Researcher: A lone tryptophan stands out in this largely helical site on an HTH marR-type domain-containing protein from Beutenbergiaceae. The binder is a three-helix minibinder of 65 residues.

Target: MTDSAAADVTAVDPRVPGLVQHDAAAVALVEEQVSVLFQRAKLLWRRAAESVHPDLQPVGYRMLNYLVRRGPTNAGVLADFLDTDRSVVSRQAKVLGGLELITVEPDPADGRGRLLRATEPACVLVERTRASMTQTLFGGSVRSTPTR

Starting binder: MSFSQRIINELEKSIEELEKRAGSDNPKVKKLIKELKKLKKAVENRDDLEKIEKILKEMLKILKE

Here is the predicted structure of the unmutated complex.
């Protein structure tokens, strides 16, 4: 009998242990790829924020992007959407307000709440930044990370 | 080769390896294949980074089951 059967490639026999072993190896490969892609996504968000201002964190750019796309939004909704604390939203709102990219106004439905609104310059900035990120990630044959 | 084409090629390879090595019986593997195909399509369509991250978060959830 030859050892040429595919069983030699898998674990001992049969079918059950070898199949489980192959599943784990394949899943580990996917886990590594997901981790790498998350790291690259974090880099792109950071670069988008840096392109706007050095004090703007990735979550701050994502807040701005949300406000441009969805309109005036309270801080709690932003914190929930971004899966972050309201204190993080508050700090980045101050950065965005100082750059005149948002305005902050009382929430008429909640006397203690604040509505954040993107300004017209913010709309222009976000569209330009999204186009640049898309071009960098998907559109060009880039051999190195683009720089300014 | 463009950066996006490199990602697409890597995703195709991962899908093929999961389908080849794992078979179709494992529900975790089936879910991962589904999300990988969704991710590949999102990259091909140049979907927003937010959508791509949402797919990646779902895959992390599946991996930790």
């Amino acid at each position: 009998m030859t050892d040429s059967a595919a069983a030699d490639v898998t674990a001992v026999d049969p079918r059950v242990p070898g199949l489980v072993q192959h599943d784990a190896a394949a899943v580990a490969l996917v886990e590594e790829q997901v981790s790498v892609l998350f790291q690259r996504a974090k880099l792109l968000w950071r670069r988008a924020a840096e392109s706007v201002h050095p004090d703007l964190q990735p979550v701050g750019y994502r807040m701005l992007n949300y406000l441009v796309r969805r309109g005036p939004t309270n801080a709690g909704v932003l914190a929930d959407f971004l899966d972050t604390d309201r204190s993080v939203v508050s700090r980045q709102a101050k950065v965005l307000g100082g750059l005149e990219l948002i305005t902050v106004e009382p929430d008429p439905a909640d006397g203690r709440g604040r509505l954040l609104r993107a300004t017209e310059p913010a709309c222009v900035l976000v569209e330009r930044t999204r186009a640049s990120m898309t071009q960098t990630l998907f559109g060009g044959s880039v051999r190195s990370t683009p720089t300014r | 080769m463009s950066f996006s084409q490199r990602i697409i090629n890597e995703l195709e390879k991962s899908i093929e390896e999961l389908e080849k090595r794992a078979g179709s019986d494992n529900p975790k593997v089936k879910k991962l294949i589904k999300e990988l195909k969704k991710l590949k399509k999102a990259v091909e369509n140049r979907d927003d980074l937010e959508k791509i991250e949402k797919i990646l978060k779902e895959m992390l959830k599946i991996l930790k089951e």

Modeller: All the structures and outcomes here come from computation, not experiment. Each trial alters the reference, meaning the best binder so far.

Researcher: Would p.Leu36Gln + p.Leu60Arg bind better or worse than the start?

Modeller: Better, by prediction, so it becomes the reference. In helix 2, Gln36 trades packing on target Val30 for a hydrogen bond to target Gln33, which binder Ser14 releases. In helix 3, Arg60 keeps target Phe38 but loses Val34. Neither substitution can be credited alone.

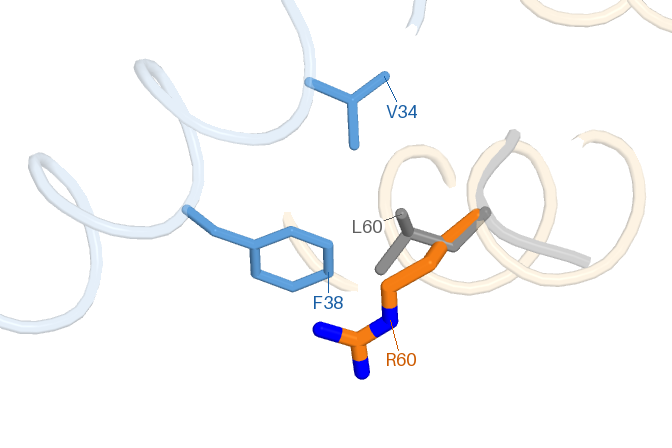
p.Leu60Arg near target Val34 and Phe38, with the old side chain gray, the new one orange and target residues blue. Only one of the repeated predictions is pictured each time, with dashes for its possible hydrogen bonds; the text counts only contacts that most of the models share.

Researcher: Would you keep p.Arg46Lys or drop it?

Modeller: Either way; predicted binding doesn't shift, so the reference stands. Both long, positive side chains reach from the loop before helix 3 to lie against target Phe38's aromatic counterpart farther along the chain, Phe138.

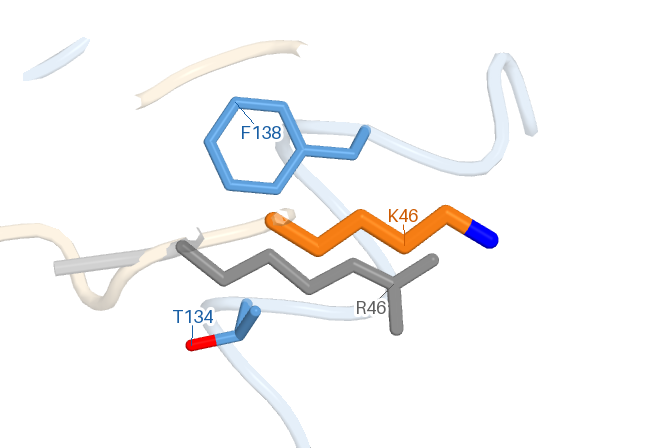
p.Arg46Lys near target Thr134 and Phe138.

Researcher: Does p.Ala42Pro improve affinity?

Modeller: No, predicted affinity drops sharply. Ala42 has no lasting target contact, and the variant cannot be placed reliably. Proline lacks the backbone hydrogen that a helix needs, so it probably distorts helix 2.

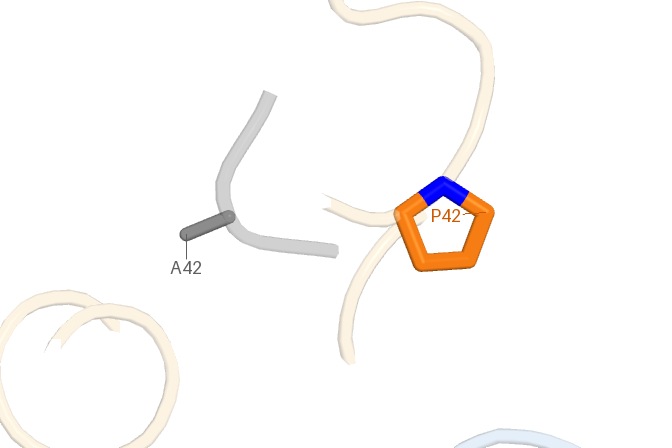
p.Ala42Pro laid onto the earlier pose, with no target residue close enough to draw.

Researcher: Is p.Leu49Arg better or worse?

Modeller: Far worse than the reference in the prediction. Leu49, early in helix 3, nestles against target Ala41, Leu44 and Trp45. With arginine, the binding position becomes uncertain, probably because this hydrophobic pocket accommodates a long, charged side chain poorly.

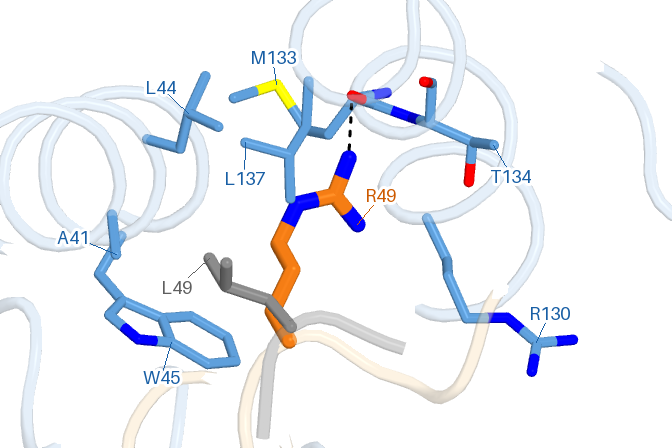
p.Leu49Arg among target Ala41, Leu44, Trp45 and Met133.

Researcher: Keep or drop p.Glu50Lys?

Modeller: Drop it; predicted binding suffers badly. Glu50 in helix 3 rests on target Trp45, whereas lysine finds no consistent partner. Nearby target arginines may repel the reversed charge.

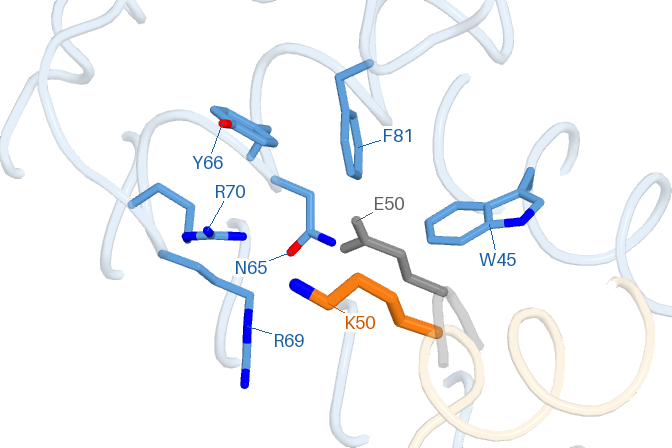
p.Glu50Lys near target Trp45, Asn65, Arg69 and Arg70.

Researcher: Does p.Leu49Met + p.Glu50Trp + p.Glu53Asp raise affinity?

Modeller: No, computed affinity falls steeply. Met49 exchanges target Leu44 for Met133 and Leu137, and Trp50 adds target Arg69 and Phe81. The shorter Asp53 keeps a salt bridge to target Arg62 but loses Ala41 and the hydrogen bond to Trp45. Removing the acid at 50 may hurt again, though the three effects are inseparable.

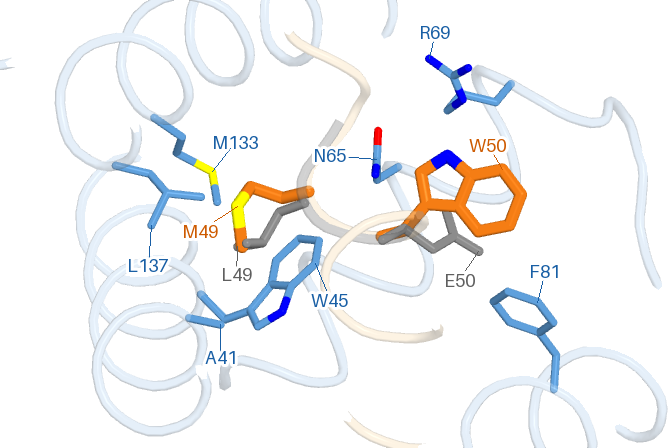
p.Leu49Met and p.Glu50Trp near target Ala41, Trp45, Arg69 and Phe81.

Researcher: How does p.Glu17Arg + p.Arg21Phe compare?

Modeller: About the same by prediction, leaving the reference in place. In helix 1, Arg17 reaches target Leu29, where glutamate had no regular contact, and Phe21 leans on target His22 as arginine did. This edge of the site seems tolerant.

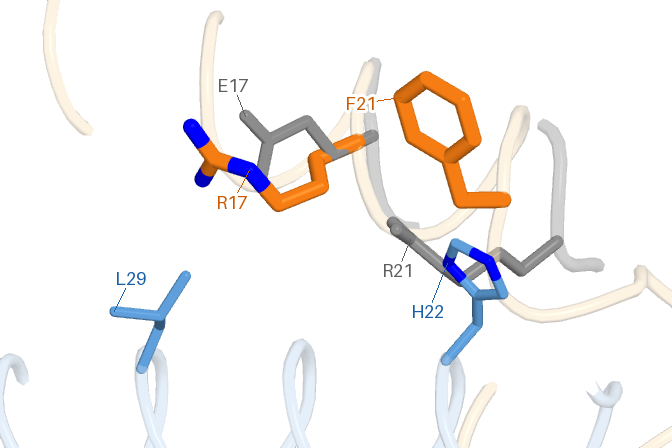
p.Glu17Arg and p.Arg21Phe near target Leu29 and His22, with the old binder laid onto the new pose.

Researcher: Would you keep p.Glu50Ser + p.Leu63Phe?

Modeller: Drop it; modelled binding suffers. Ser50 retains target Trp45 and hydrogen-bonds to Asn65. Phe63, late in helix 3, adds target Val27 and Val30 to leucine's Glu31 and Val34. However, binder Gln36 loses its bond to target Gln33, and binder Arg46 leaves target Phe138. These losses or the missing acid could outweigh the wider packing.

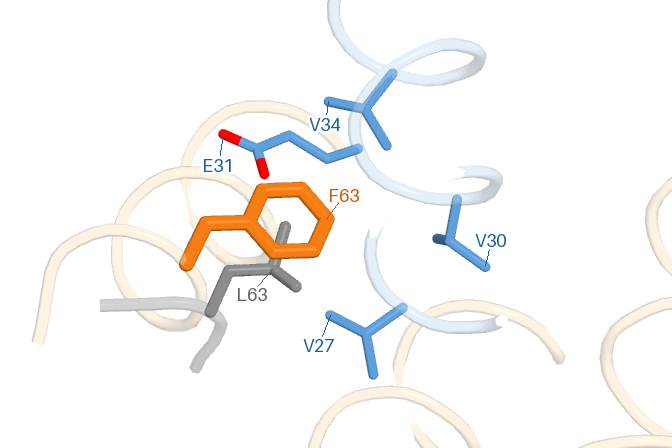
p.Leu63Phe against target Val27, Val30, Glu31 and Val34.

Researcher: Is affinity improved by p.Ser4Tyr + p.Arg21His?

Modeller: No, predicted affinity drops. His21 gains a hydrogen bond to the backbone of target His22 and touches Ala26. Tyr4 gives up serine's packing and backbone hydrogen bond at target Phe138 for contact with Thr134. The binder shifts, and its Phe3 leaves target Arg40 and Leu137. Tyrosine's bulk may displace the start of helix 1.

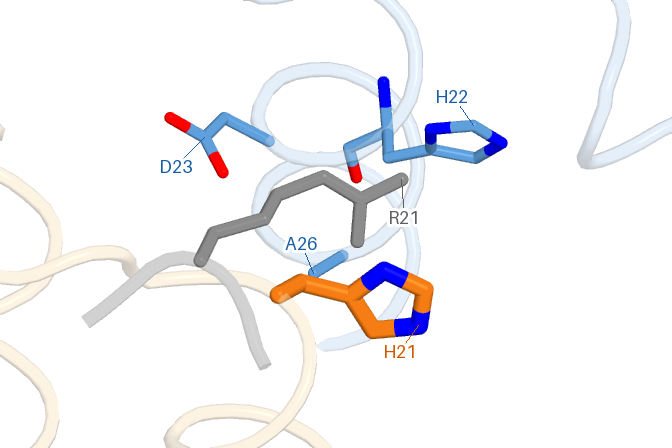
p.Arg21His near target His22, Asp23 and Ala26.

Researcher: Better or worse with p.Leu32Trp + p.Lys57Tyr + p.Arg60Met?

Modeller: Far worse, as modelled. Trp32 in helix 2 abandons target Val27 for Val30, Gln33, Val34 and Leu37. Tyr57 moves from target Phe38 to Phe81, while Met60 stays on Phe38. Helix 1 loses its contacts with target His22 and Ala26 as the binder moves, suggesting that the larger rings force a poorer fit.

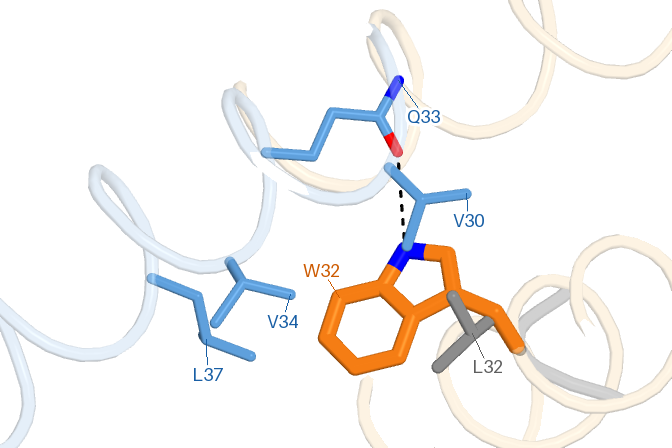
p.Leu32Trp near target Val30, Gln33, Val34 and Leu37, with the old binder laid onto the new pose.

Researcher: Is p.Phe3Gln + p.Leu49Ile one to keep?

Modeller: Either way; computed binding is level, and the reference stays. Gln3 swaps packing on target Leu37, Arg40 and Leu137 for a hydrogen bond to Arg40 and contact with Phe138 and Gly139. Ile49 preserves leucine's partners and adds target Met133 and Leu137, so another branched hydrophobic residue appears to fit.

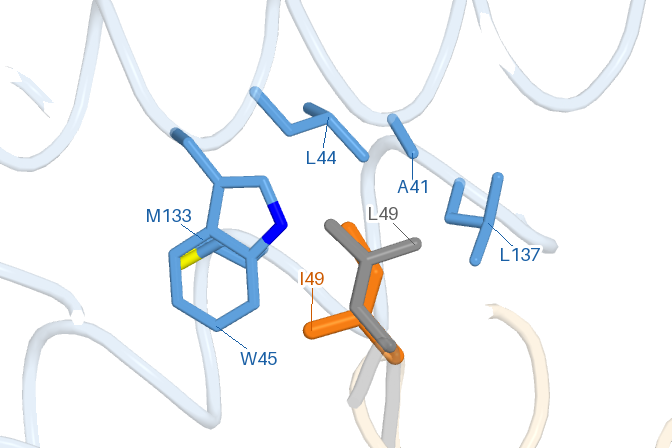
p.Leu49Ile among target Ala41, Leu44, Trp45, Met133 and Leu137.

Researcher: Does p.Leu18Phe + p.Leu56Ile + p.Lys57Arg increase affinity?

Modeller: No, predicted affinity declines. Phe18 adds target Val27 to Ala26, but in helix 3, Ile56 loses target Val34. Arg57 leaves target Phe38 while remaining near the like-charged Arg62, and binder Glu53 loses its salt bridge to that arginine. A looser fit along helix 3 is a plausible cause.

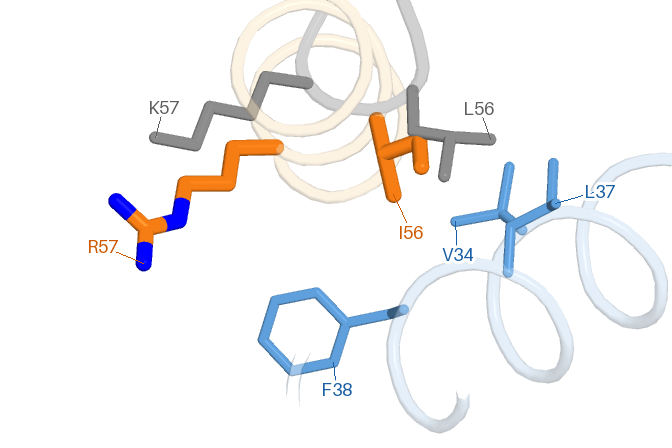
p.Leu56Ile and p.Lys57Arg near target Val34, Leu37 and Phe38.

Researcher: Is p.Phe3Leu + p.Leu39Val better or worse?

Modeller: Neither; the prediction is about the same, so neither carries forward. The smaller Leu3 keeps target Arg40 and Leu137 but not Leu37. Position 39 in helix 2 only grazes target Leu37 with either side chain.

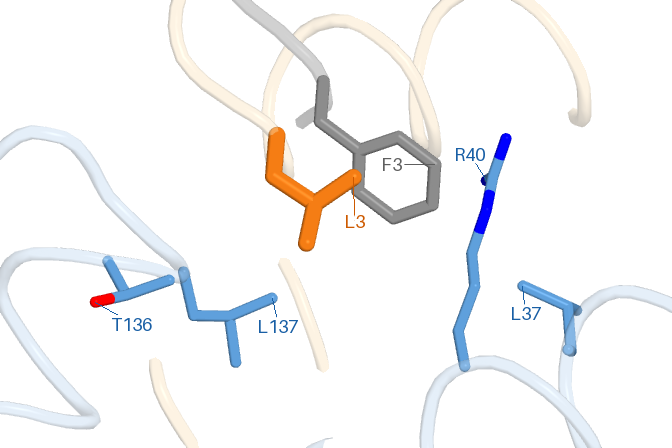
p.Phe3Leu near target Leu37, Arg40 and Leu137.

Researcher: Keep or drop p.Met59Ile?

Modeller: Either way; predicted binding holds, as does the reference. Both side chains offer target Val34 a hydrophobic surface from helix 3, apparently to equal effect.

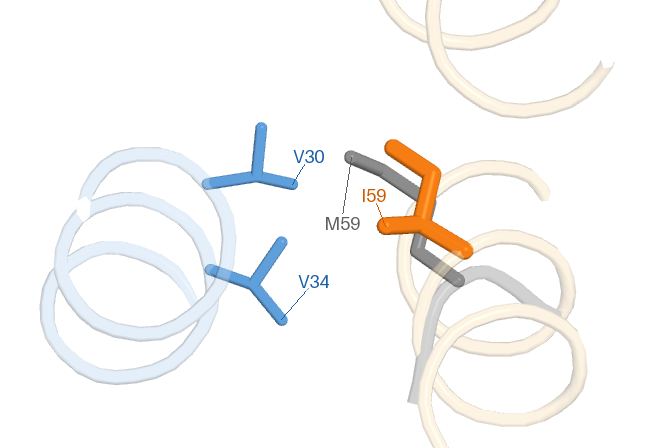
p.Met59Ile near target Val30 and Val34.

Researcher: Does affinity rise with p.Phe3Met + p.Leu49Pro?

Modeller: No, computed affinity drops heavily. Met3 leaves target Leu37 and Arg40, keeping Leu137 and gaining Phe138. Pro49 touches target Trp45, Met133 and Leu137 but misses Ala41 and Leu44. Since position 3 tolerates other substitutions, the poorly filled pocket is the likelier cause.

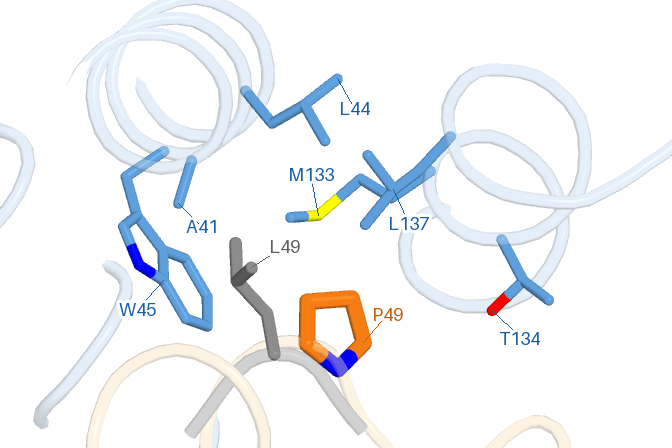
p.Leu49Pro near target Ala41, Leu44, Trp45 and Met133.

Researcher: Would p.Lys51Asp bind better or worse?

Modeller: Better, by prediction, and it is the new reference. Lys51 in helix 3 puts a positive charge beside target Arg69, whereas aspartate forms a salt bridge with it. Binder Asp48 also gains packing on that arginine and a hydrogen bond to target Asn65. Turning repulsion into attraction probably explains the gain.

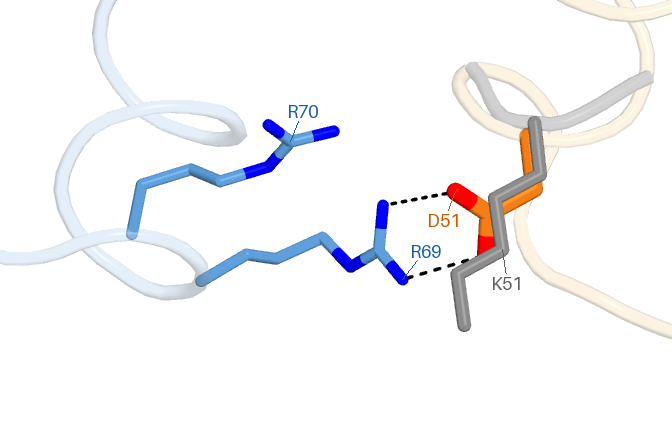
p.Lys51Asp near target Arg69 and Arg70.

Researcher: Would you keep p.Ser4Ala + p.Arg46Lys + p.Glu53Tyr?

Modeller: Keep it as the reference; predicted binding improves. Tyr53 gives up glutamate's hydrogen bond to target Trp45 but packs against both Trp45 and Phe38. Lys46 retains target Thr134 and Phe138. Ala4 contacts target Leu137 where serine touched Phe138, and binder Ser2 now bonds to the target's Leu137 backbone. Binder Gln36 loses its bond to target Gln33. This trial cannot apportion the credit.

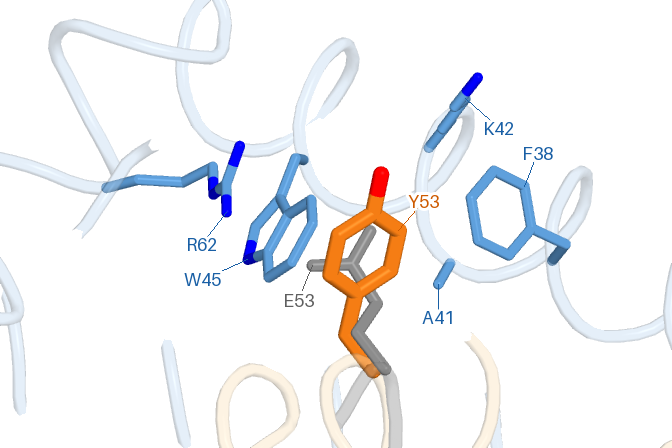
p.Glu53Tyr near target Phe38, Trp45 and Arg62.

Researcher: Does p.Tyr53Glu improve affinity?

Modeller: No, predicted affinity drops, so tyrosine stays. Glutamate hydrogen-bonds to target Trp45 and pairs with Arg62 but loses Phe38, and binder Ser2 and Ala4 lose their hold on target Leu137. This reversal isolates a benefit from Tyr53, probably because its ring spans two aromatic partners.

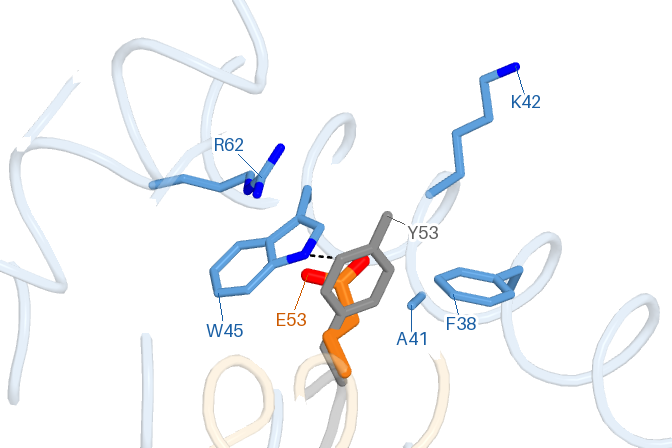
p.Tyr53Glu near target Phe38, Ala41, Trp45 and Arg62.

Researcher: Is p.Phe3Met + p.Ala22Ser + p.Leu49Pro better or worse?

Modeller: Worse than the reference, as computed. Met3 keeps target Arg40 and trades Val36 for Phe138. Ser22, late in helix 1, loses alanine's faint contact with target Asp23. Pro49 again misses target Ala41 and Leu44, a likely cost, although proline is never tried alone.

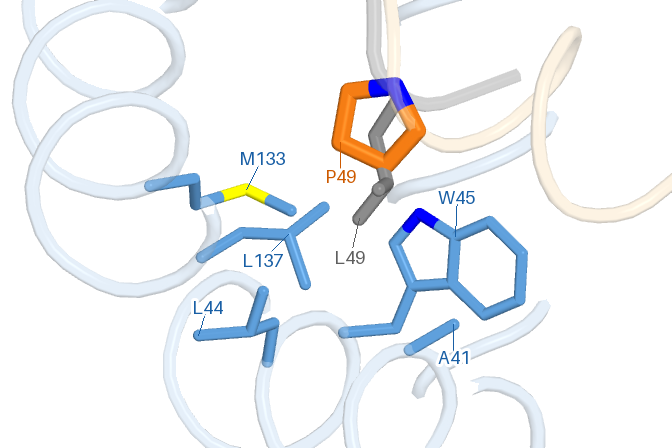
p.Leu49Pro near target Ala41, Leu44, Trp45 and Leu137.

Researcher: Which design is best overall?

Modeller: The one carrying p.Ser4Ala + p.Leu36Gln + p.Arg46Lys + p.Lys51Asp + p.Glu53Tyr + p.Leu60Arg. It is predicted to bind far better than the start, with a confidently modelled interface.

Final binder: MSFAQRIINELEKSIEELEKRAGSDNPKVKKLIKEQKKLKKAVENKDDLEDIYKILKEMRKILKE

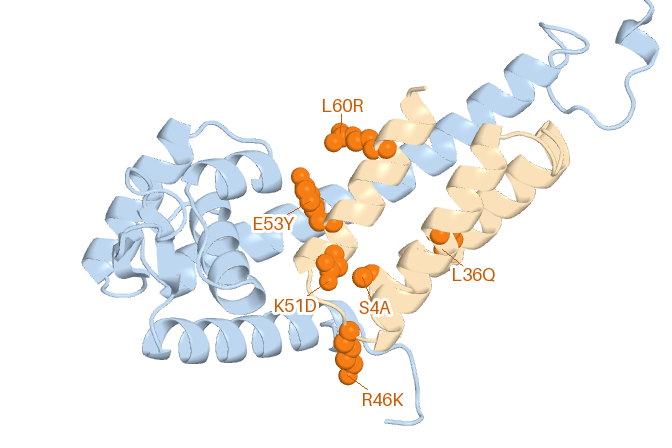
The final complex, with the target pale blue, the binder pale orange and side chains that differ from the start as orange spheres.

Researcher: What does this target want from a binder?

Modeller: The predictions favor a hydrophobic face on helix 3 bordered by acids. That means leucine or isoleucine at 49 against target Ala41, Leu44 and Trp45, tyrosine at 53 across target Phe38 and Trp45, and Leu56 on target Leu37 and Phe38. Binder Asp48, Glu50 and Asp51 complement target Arg130, Arg62 and Arg69. Helix 1 adds hydrophobic packing from target Ala26 to Leu37, and a small residue seems preferable at binder position 4. Binder positions 3, 17, 21, 46 and 59 accept some variation.

The predictions disfavor lysine at 50 or 51, arginine at 49 and proline at 42. Less certainly, because the substitutions come in groups, they disfavor proline at 49 and bulky rings at 4 or 32, where extra contacts cannot be counted on to offset a displaced binder.